# Antibody recognition of a Lokiarchaeota NYN domain

The target is an NYN domain-containing protein from Candidatus Lokiarchaeota, possibly a single domain of it.

Target sequence: MGQILDKKRMIIFCDHANIFHNIEELKIRINYSKLKEIFSENHHLIGFFIYMGIPDKILPKKRNFLNYLRAQGFIIQPKPIIISPTGIKKQKGVDVFIYKDIVELAEEDTYDKAVLISGDSDFLDVVRKLKELKKEIEIWSFKKSISRSLIEEAGYENVHYIDDILDEIKY

Starting antibody Fv, with heavy (HC) and light (LC) chains each numbered sequentially: VH: QVQLVQSGAEVKKPGSSVKVSCKASGYNFTESIIHWVRQAPGQGLEWIGVIYPGSDDIAYNQKFKGRATITADKSTSTAYMELSSLRSEDTAVYYCARRVFTPFAGGNNLNVWGQGTLVTVSS VL: QIQLTQSPSSLSASVGDRVTITCSASSSYGPVYWYQQKPGKAPKAWIYKTSNLESGVPSRFSGSGSGTDYTLTISSLQPEDFATYYCQQNYKESWTFGGGTKVEIK

Co-folded model of the target and the binder:
């Protein structure tokens, strides 16, 4: 029987682009269920959110992949598209969408620890805000994708690298 | 449309057990977080516990720990609550309620409720 | 352990009256949630995170509060508003409902 009160409650906030660009470049396939298992060890996993851009028309292969992830318990969160003042459509930065979720769920006391899978310096304010709310945060990223400022703000002990676990999560 | 449909009313003798089912319809059962709440006749709402079907993790109100067992079957999208060693004061309507773990609906909002299951414990 | 005290336990008011229901927490554990329940029916989510109305909730309802003291207000009571209202709070997966406030229409 899994007792939530015996373990810290964890939510994973994943910027899919952080993983996708790197695994595509490395020509590898990731076992997402194994990744989830590794991240949630010794924690009660409340949710694993995956934030990604989803176009108006989705190819059947991508739709099947998203359905597979949902069946495995991942929560897909589409990124919004923002129209600039000139009318040109822009994809809104993932940091705004993730920032809102991380902070609001923390204020509701839905978790004790956030795991942010991203290296973008746009998340500096998230780290600062979670410190104010007395919530733990861990940063996971590929080494080449993480900004120095995010490492410094989170602290070296709270930053981990997907590079170091590739042999455990790749097929 | 997300709905929670519970099993029918039950009449039980003291000392026995009851198992109430709560079938979820709609997408993403593993994204649903299912709570159990009861209401004795003329009384208020009392929280029993919660299950996270995606991870099978459970928390109980300490009052019910040892007597209540909450489970889920992902293949049928059904949550269960079993209460053992029944007493007359366990007579109540038992509800399952869902929170959807999305930023748009908030994290702690019990926004979908089952119709309730009356459990009557009498000798 | 969260304790929520609702006041009053019941009230009677006329259509058009302003009604205020209070919910006092034993400690400052964060936002409060409100539910409406009519006789013989399951509760309905009504107000979330202290002040946000659920979809379909009339604008005559409002929620406010901080710290340990929270309120639900109905600015102009209508016949369909008679119900029992519950506040709810959680901390570390310890969920507690208030005792309820029954609103009766004269």
């Amino acid at each position: 029987m899994g007792q939530i009160l015996d373990k810290k409650r964890m939510i994973i906030f994943c910027d899919h682009a952080n993983i996708f660009h790197n695994i595509e470049e490395l020509k590898i396939r990731i076992n997402y269920s194994k990744l989830k298992e590794i991240f949630s060890e010794n924690h009660h996993l409340i949710g694993f959110f995956i934030y990604m851009g989803i176009p108006d028309k989705i190819l059947p292969k991508k739709r099947n992949f998203l359905n597979y992830l949902r069946a495995q318990g991942f929560i897909i969160q589409p990124k919004p598209i923002i129209i600039s003042p000139t009318g040109i459509k822009k994809q809104k930065g993932v940091d705004v969408f993730i920032y809102k979720d991380i902070v609001e769920l923390a204020e509701e006391d839905t978790y004790d620890k956030a795991v942010l899978i991203s290296g973008d310096s746009d998340f500096l304010d998230v780290v600062r805000k979670l410190k104010e709310l007395k919530k733990e945060i861990e940063i996971w990223s590929f080494k080449k994708s993480i900004s120095r400022s995010l490492i410094e703000e989170a602290g070296y002990e709270n930053v981990h690298y997907i590079d170091d676990i590739l042999d455990e999560i790749k097929y | 449309q997300v709905q929670l449909v519970q099993s029918g009313a039950e009449v039980k003798k003291p000392g026995s057990s009851v198992k109430v089912s709560c079938k979820a319809s709609g997408y993403n059962f593993t994204e649903s977080i299912i709570h159990w709440v009861r209401q004795a006749p003329g009384q208020g709402l009392e929280w029993i516990g919660v299950i996270y079907p995606g991870s099978d993790d459970i928390a109980y109100n300490q009052k019910f720990k040892g007597r209540a067992t909450i489970t889920a079957d992902k293949s049928t999208s059904t949550a269960y609550m079993e209460l053992s060693s029944l007493r007359s004061e366990d007579t109540a309507v038992y509800y399952c309620a869902r929170r959807v773990f999305t930023p748009f609906a908030g994290g702690n909002n019990l926004n979908v409720w089952g119709q309730g299951t009356l459990v009557t414990v009498s000798s | 352990q969260i304790q929520l005290t609702q006041s009053p336990s019941s009230l009677s008011a006329s259509v058009g009256d302003r009604v205020t229901i209070t919910c006092s927490a034993s400690s400052s554990y964060g936002p409060v949630y409100w539910y409406q329940q009519k006789p013989g029916k399951a509760p309905k989510a009504w107000i979330y995170k202290t002040s946000n109305l659920e979809s379909g909730v009339p604008s005559r309802f409002s929620g406010s509060g901080s710290g340990t003291d929270y309120t639900l207000t109905i600015s102009s009571l209508q016949p369909e508003d008679f119900a029992t209202y519950y506040c709810q709070q959680n901390y570390k997966e310890s969920w507690t409902f208030g005792g309820g406030t029954k609103v009766e229409i004269k």

All structures and binding outcomes described here are computed, not measured.

## Trial 1. HC Gly107Pro/LC Glu93Asn

In the starting design, the first parent, the backbone of HC Gly107 hydrogen-bonds to target Glu108, while LC Glu93 lies against target Arg9 in a salt bridge. The double mutant is predicted to be a weaker binder and is dropped.

Its position on the target is uncertain. Proline restricts the backbone and lacks an amide hydrogen, and asparagine removes a charge, but their effects cannot be separated here.

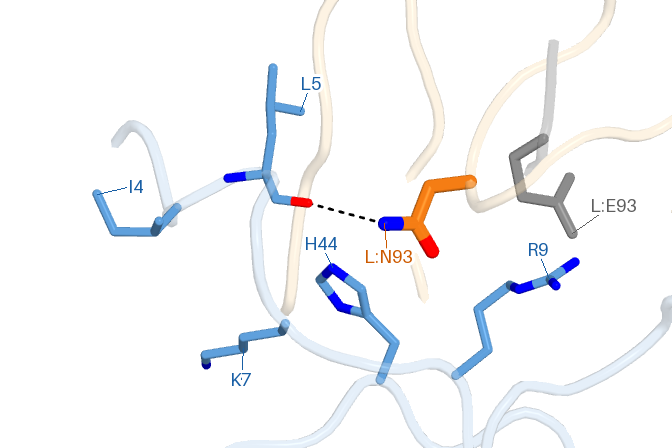
LC Glu93Asn, with the old side chain in gray, the new one in orange, and target Ile4, Leu5, Lys7, Arg9 and His44 in blue. Here and below, any dashes link polar atoms that lie close in one sampled model; the discussion ignores those that don't recur across predictions.

## Trial 2. HC Phe104Leu/LC Glu93Gly

HC Phe104, in CDR-H3, rests against target Phe97, and LC Glu93 pairs with target Arg9. Replacing both is a probable impairment of modelled binding, so the parent stays.

No reliable complex emerges. Glycine leaves no side chain to meet the arginine, a plausible cost, although the leucine may also contribute.

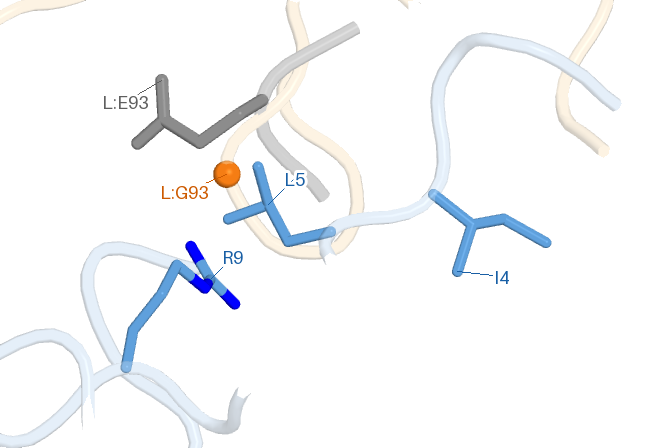
LC Glu93Gly with target Ile4, Leu5 and Arg9.

## Trial 3. HC Ser55Arg/Ala59Ser

In CDR-H2, HC Ser55 hydrogen-bonds to the backbone of target Leu45, and HC Ala59 touches target Ile4. This variant is expected to bind worse than the parent and is set aside.

Its contacts cannot be assigned. Arginine may be too long to replace a short bond to the backbone, or serine may suit the nonpolar isoleucine less well than alanine does.

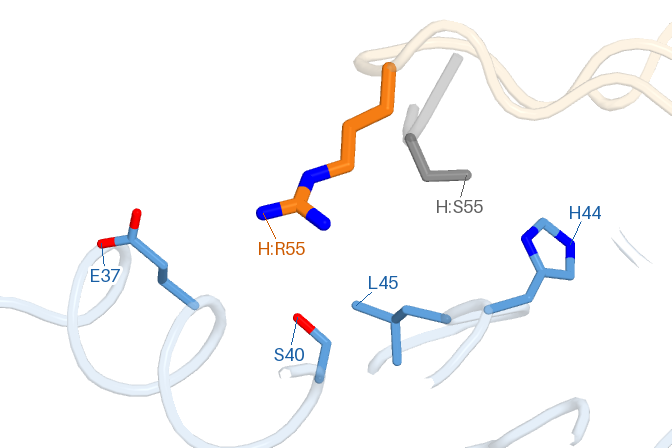
HC Ser55Arg, overlaid on the parent's pose, with target Glu37, Ser40, His44 and Leu45.

## Trial 4. HC Arg99Asn/LC Glu93His

HC Arg99, in CDR-H3, has no persistent partner on the target, whereas LC Glu93 has target Arg9. Under these mutations, predicted binding is far worse, and neither is kept.

The variant has no dependable binding geometry. Mostly neutral histidine may be a poor substitute for glutamate, and HC Arg99 may matter in ways its contacts do not reveal.

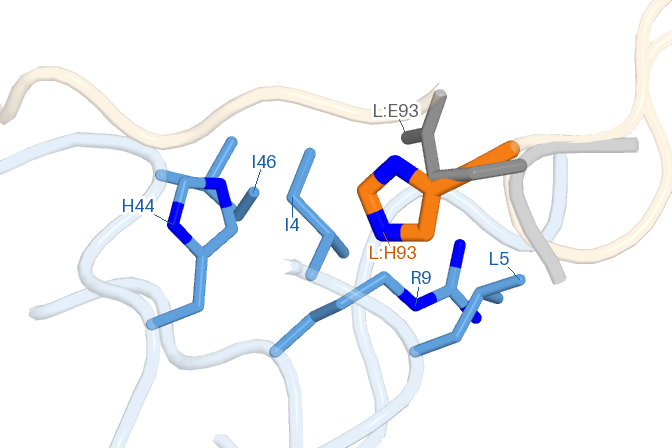
LC Glu93His, overlaid on the parent's pose, with target Ile4, Leu5, Arg9, His44 and Ile46.

## Trial 5. LC Tyr33Met

LC Tyr33, in CDR-L1, hydrogen-bonds to target Glu108. Set against the parent, the methionine variant underperforms in computed binding, so tyrosine stays.

The new complex is poorly defined. Methionine has no hydroxyl to offer the carboxylate, so loss of that bond is a likely cause, though the ring's shape may also count.

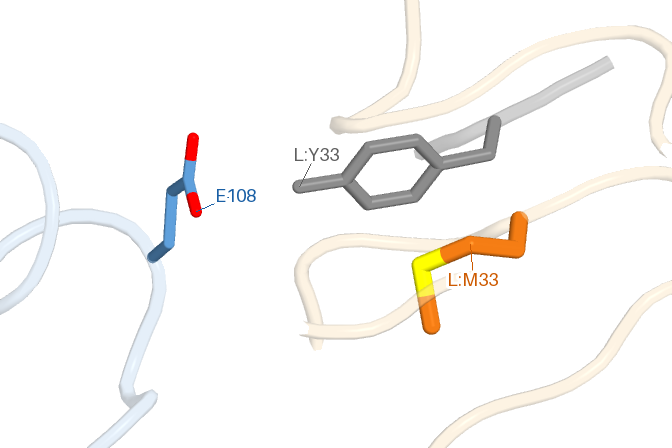
LC Tyr33Met with target Glu108.

## Trial 6. HC Phe104Gln

This mutation replaces the ring that meets target Phe97 with a polar amide. According to the prediction, the variant binds about as well as the parent, which is retained.

HC Gln104 only grazes target Gln77. The aromatic contact therefore appears dispensable, which hints that LC Glu93Gly is the costlier mutation in trial 2.

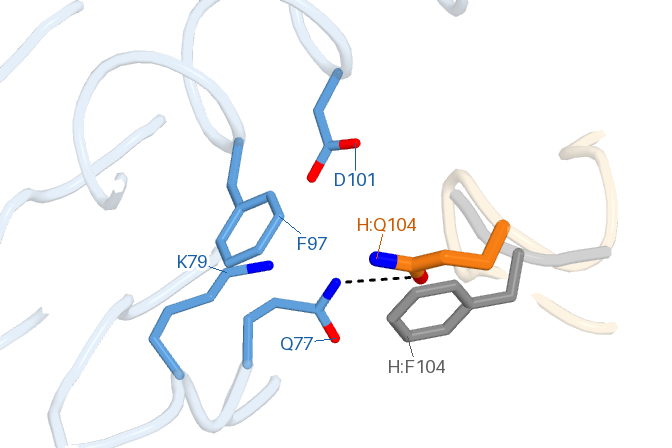
HC Phe104Gln with target Gln77, Lys79, Phe97 and Asp101.

## Trial 7. LC Glu93Ile

The CDR-L3 glutamate that pairs with target Arg9 now changes alone. The variant is predicted to be a much weaker binder than the parent and is discarded.

Although it cannot be placed reliably on the target, the loss belongs to this position. A branched hydrocarbon offers the arginine neither charge nor hydrogen bonding, suggesting that the site needs a polar partner.

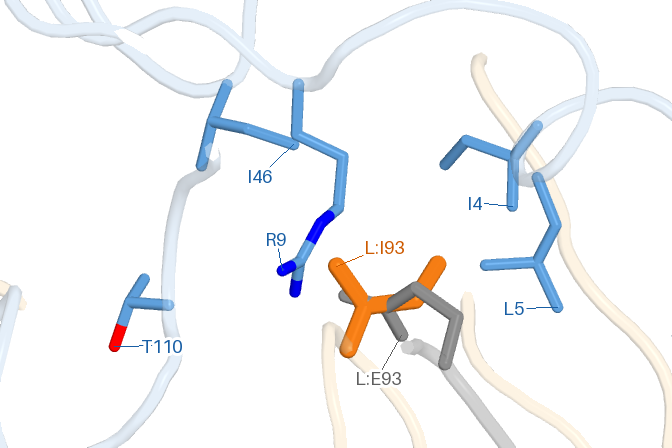
LC Glu93Ile with target Ile4, Leu5, Arg9, Ile46 and Thr110.

## Trial 8. HC Ala59Thr/LC Pro31Lys

HC Ala59 sits against target Ile4, and LC Pro31 brushes target Glu107 and Glu108. The prediction for the pair is a probable impairment, and the parent stands.

No trustworthy contacts explain the result. Lysine might seem suited to the nearby glutamates, but losing proline could loosen CDR-L1, and threonine could crowd the isoleucine.

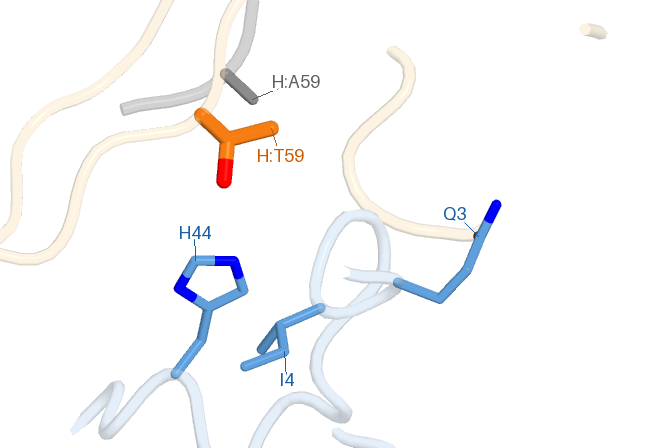
HC Ala59Thr with target Gln3, Ile4 and His44.

## Trial 9. HC Asp57Tyr

HC Asp57, in CDR-H2, touches target His44 and hydrogen-bonds to it. This variant is expected to bind far better, and it becomes the parent.

HC Tyr57 lies against target His44 and Ile46, and the antibody shifts. HC Ser55 now touches target Ile46 and bonds to its backbone, while HC Arg99 gains a salt bridge to target Glu108. That glutamate loses hydrogen bonds involving HC Gly107 and Asn108, and HC Phe101 leaves target Thr110. The ring probably covers this partly nonpolar patch better than a carboxylate, though some benefit may come from the wider rearrangement.

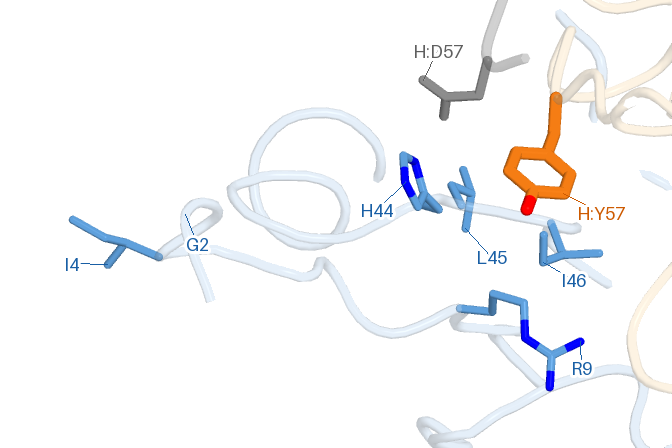
HC Asp57Tyr with target Ile4, Arg9, His44, Leu45 and Ile46.

## Trial 10. HC Phe101Val/Pro103Tyr

HC Phe101 nestles among target Ile11, Ile46, Gly47, Phe49, Ile75 and Leu105, while HC Pro103 meets target Glu104. Under these mutations, modelled binding is far worse, and both are dropped.

HC Val101 reaches only target Phe49 and Leu105. HC Tyr103 contacts target Phe97, and LC Tyr91 gains contact with target Asp109. Valine probably underfills the hydrophobic pocket, although the tyrosine's share of the loss is unknown.

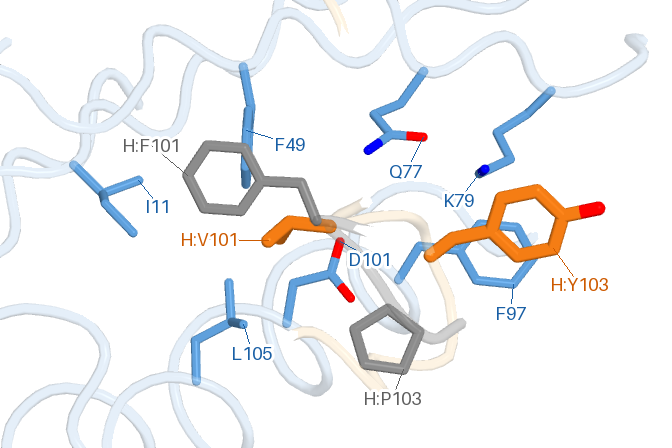
HC Phe101Val/Pro103Tyr with target Ile11, Phe49, Gln77, Phe97 and Leu105.

## Trial 11. HC Tyr57Asp/Arg99Asn

HC Tyr57 covers target His44 and Ile46, and HC Arg99 pairs with target Glu108. Set against the parent, the variant falls far short in predicted binding and is not kept.

Its placement is unresolved. Reversing trial 9 could account for the loss by itself, so the value of the salt bridge remains uncertain.

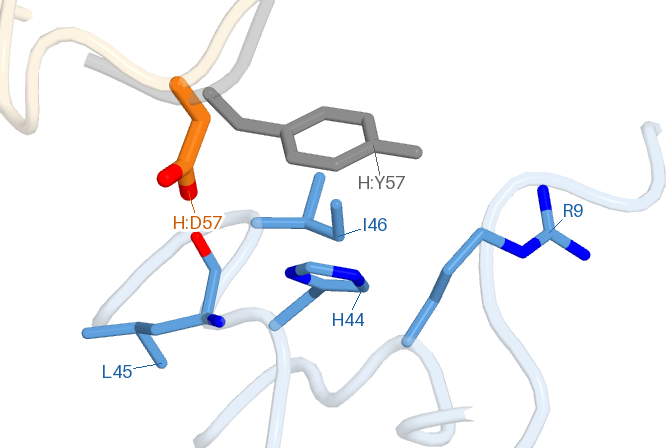
HC Tyr57Asp, overlaid on the parent's pose, with target Arg9, His44, Leu45 and Ile46.

## Trial 12. HC Asn108Arg/LC Glu93Asn

HC Asn108 has no lasting target contact in this parent, while LC Glu93 retains its salt bridge to target Arg9. According to the prediction, the variant binds far better, and both mutations are carried forward.

LC Asn93 hydrogen-bonds to target Arg9 and the backbone of target Thr110, so a neutral amide can apparently serve here. HC Arg108 finds no stable partner, but both mutations make the antibody more positive, which may suit the acidic stretch from target Glu104 to Asp109. Neither can be credited alone. The contrast with trial 1, which also includes LC Glu93Asn, may reflect the proline there or the different parent.

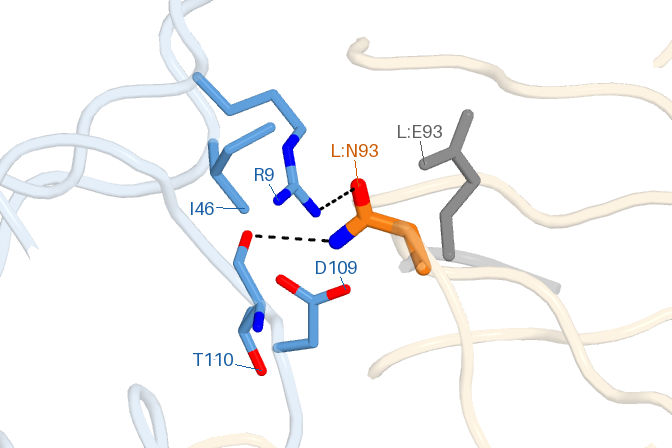
LC Glu93Asn with target Arg9, Ile46, Asp109 and Thr110.

## Trial 13. HC Phe104Thr/LC Tyr91Arg

HC Phe104 contacts target Phe97 and Lys100, and its backbone bonds to target Asp101. LC Tyr91 only skims target Asp109. The double mutant is predicted to be a stronger binder and becomes the parent.

HC Thr104 preserves the phenylalanine's contacts and adds side-chain hydrogen bonds to target Gln77 and Asp101. LC Arg91 bonds to the backbone of target Glu107 and lies along target Glu108, which also gains contact with LC Pro31 and a hydrogen bond from LC Asn90. Some packing is lost elsewhere, including that of HC Tyr52 against target Thr110. Better polar complementarity probably explains the gain, though either mutation could dominate.

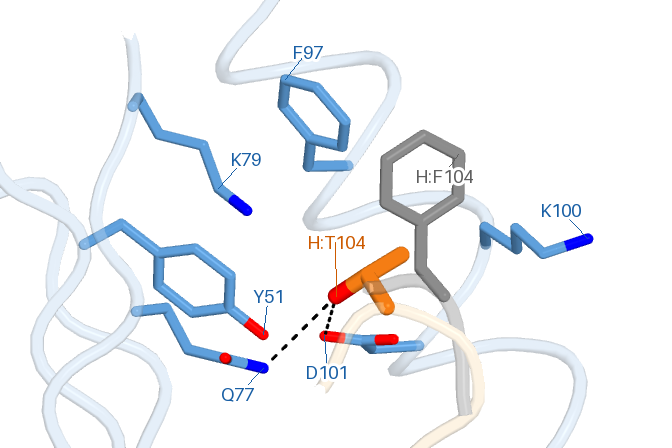
HC Phe104Thr with target Gln77, Phe97, Lys100 and Asp101.

## Trial 14. HC Pro103Leu

HC Pro103 now rests against target Lys100, Asp101 and Glu104. The computed effect of leucine is probably neutral, and proline stays.

HC Leu103 makes only glancing contact with target Glu104, and the backbone of HC Thr104 loses its bond to target Asp101. The contacts do not explain why these losses cost so little.

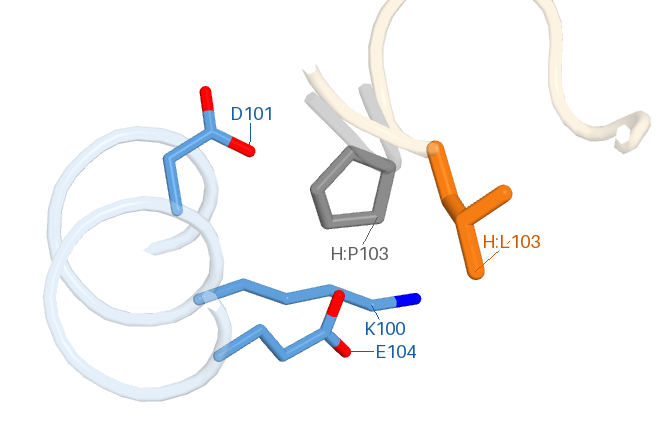
HC Pro103Leu with target Lys100, Asp101 and Glu104.

## Trial 15. HC Gly54Asn/Thr102Asn

HC Gly54 lightly touches target Gln72 and Gly73. HC Thr102 sits against target Phe49 and Asp101 and hydrogen-bonds to target Gln77. This variant is expected to bind far worse than the parent and is rejected.

HC Asn102 keeps the hydrogen bond but loses the packing, while HC Asn54 brushes target Leu45 and Gly73. Despite some gains elsewhere, HC Ser55 loses its bond to the target Ile46 backbone, and HC Phe101 loses target Leu105. Threonine's methyl group may be missed, or the CDR-H2 turn may depend on glycine's flexibility.

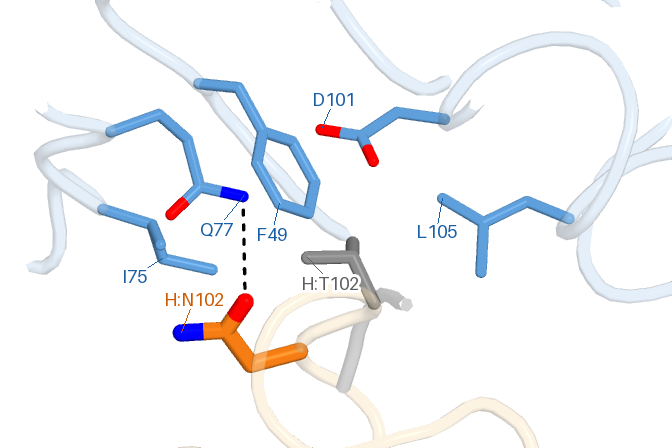
HC Thr102Asn with target Phe49, Ile75, Gln77, Asp101 and Leu105.

## The resulting design

The best design comes from trial 13 and carries HC Asp57Tyr/Phe104Thr/Asn108Arg with LC Tyr91Arg/Glu93Asn. Its interface is modelled with confidence, and it is predicted to bind far better than the starting antibody.

Final sequence: VH: QVQLVQSGAEVKKPGSSVKVSCKASGYNFTESIIHWVRQAPGQGLEWIGVIYPGSDYIAYNQKFKGRATITADKSTSTAYMELSSLRSEDTAVYYCARRVFTPTAGGRNLNVWGQGTLVTVSS VL: QIQLTQSPSSLSASVGDRVTITCSASSSYGPVYWYQQKPGKAPKAWIYKTSNLESGVPSRFSGSGSGTDYTLTISSLQPEDFATYYCQQNRKNSWTFGGGTKVEIK

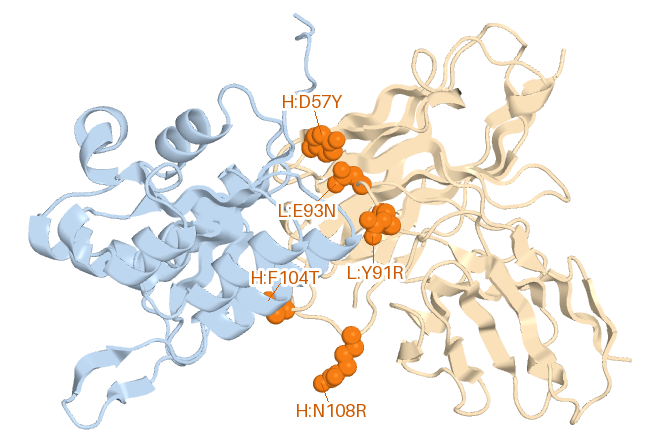
The whole final complex, with the target in pale blue, the antibody in pale orange and the mutated side chains as orange spheres.

## What this target wants from a binder

On the heavy chain, the predictions favor aromatic rings at the target's nonpolar sites: HC Tyr57 over target His44 and Ile46, and HC Phe101 in the pocket around target Phe49 and Leu105. Small hydroxyl side chains suit the margins, with HC Ser55 at the backbone of target Leu45 and Ile46, and HC Thr102 and Thr104 at target Gln77 and Asp101.

Along the target's acidic stretch, they favor hydrogen-bond donors and positive charge. HC Arg99 and LC Tyr33, Asn90 and Arg91 surround target Glu108, LC Lys49 pairs with target Glu104, and LC Lys92 bonds backbone to backbone with target Glu108 and Asp109. LC position 93 appears to need an acceptor for target Arg9, such as glutamate or, in the final setting, asparagine.

The predictions most clearly disfavor aspartate at HC 57, isoleucine at LC 93 and methionine at LC 33. Paired mutations also caution against shrinking HC Phe101, replacing HC Gly54 or Gly107, and placing long basic side chains at HC 55 or LC 31. HC positions 103 and 104 appear more tolerant, each accepting a substitution that gives up contacts with little predicted cost.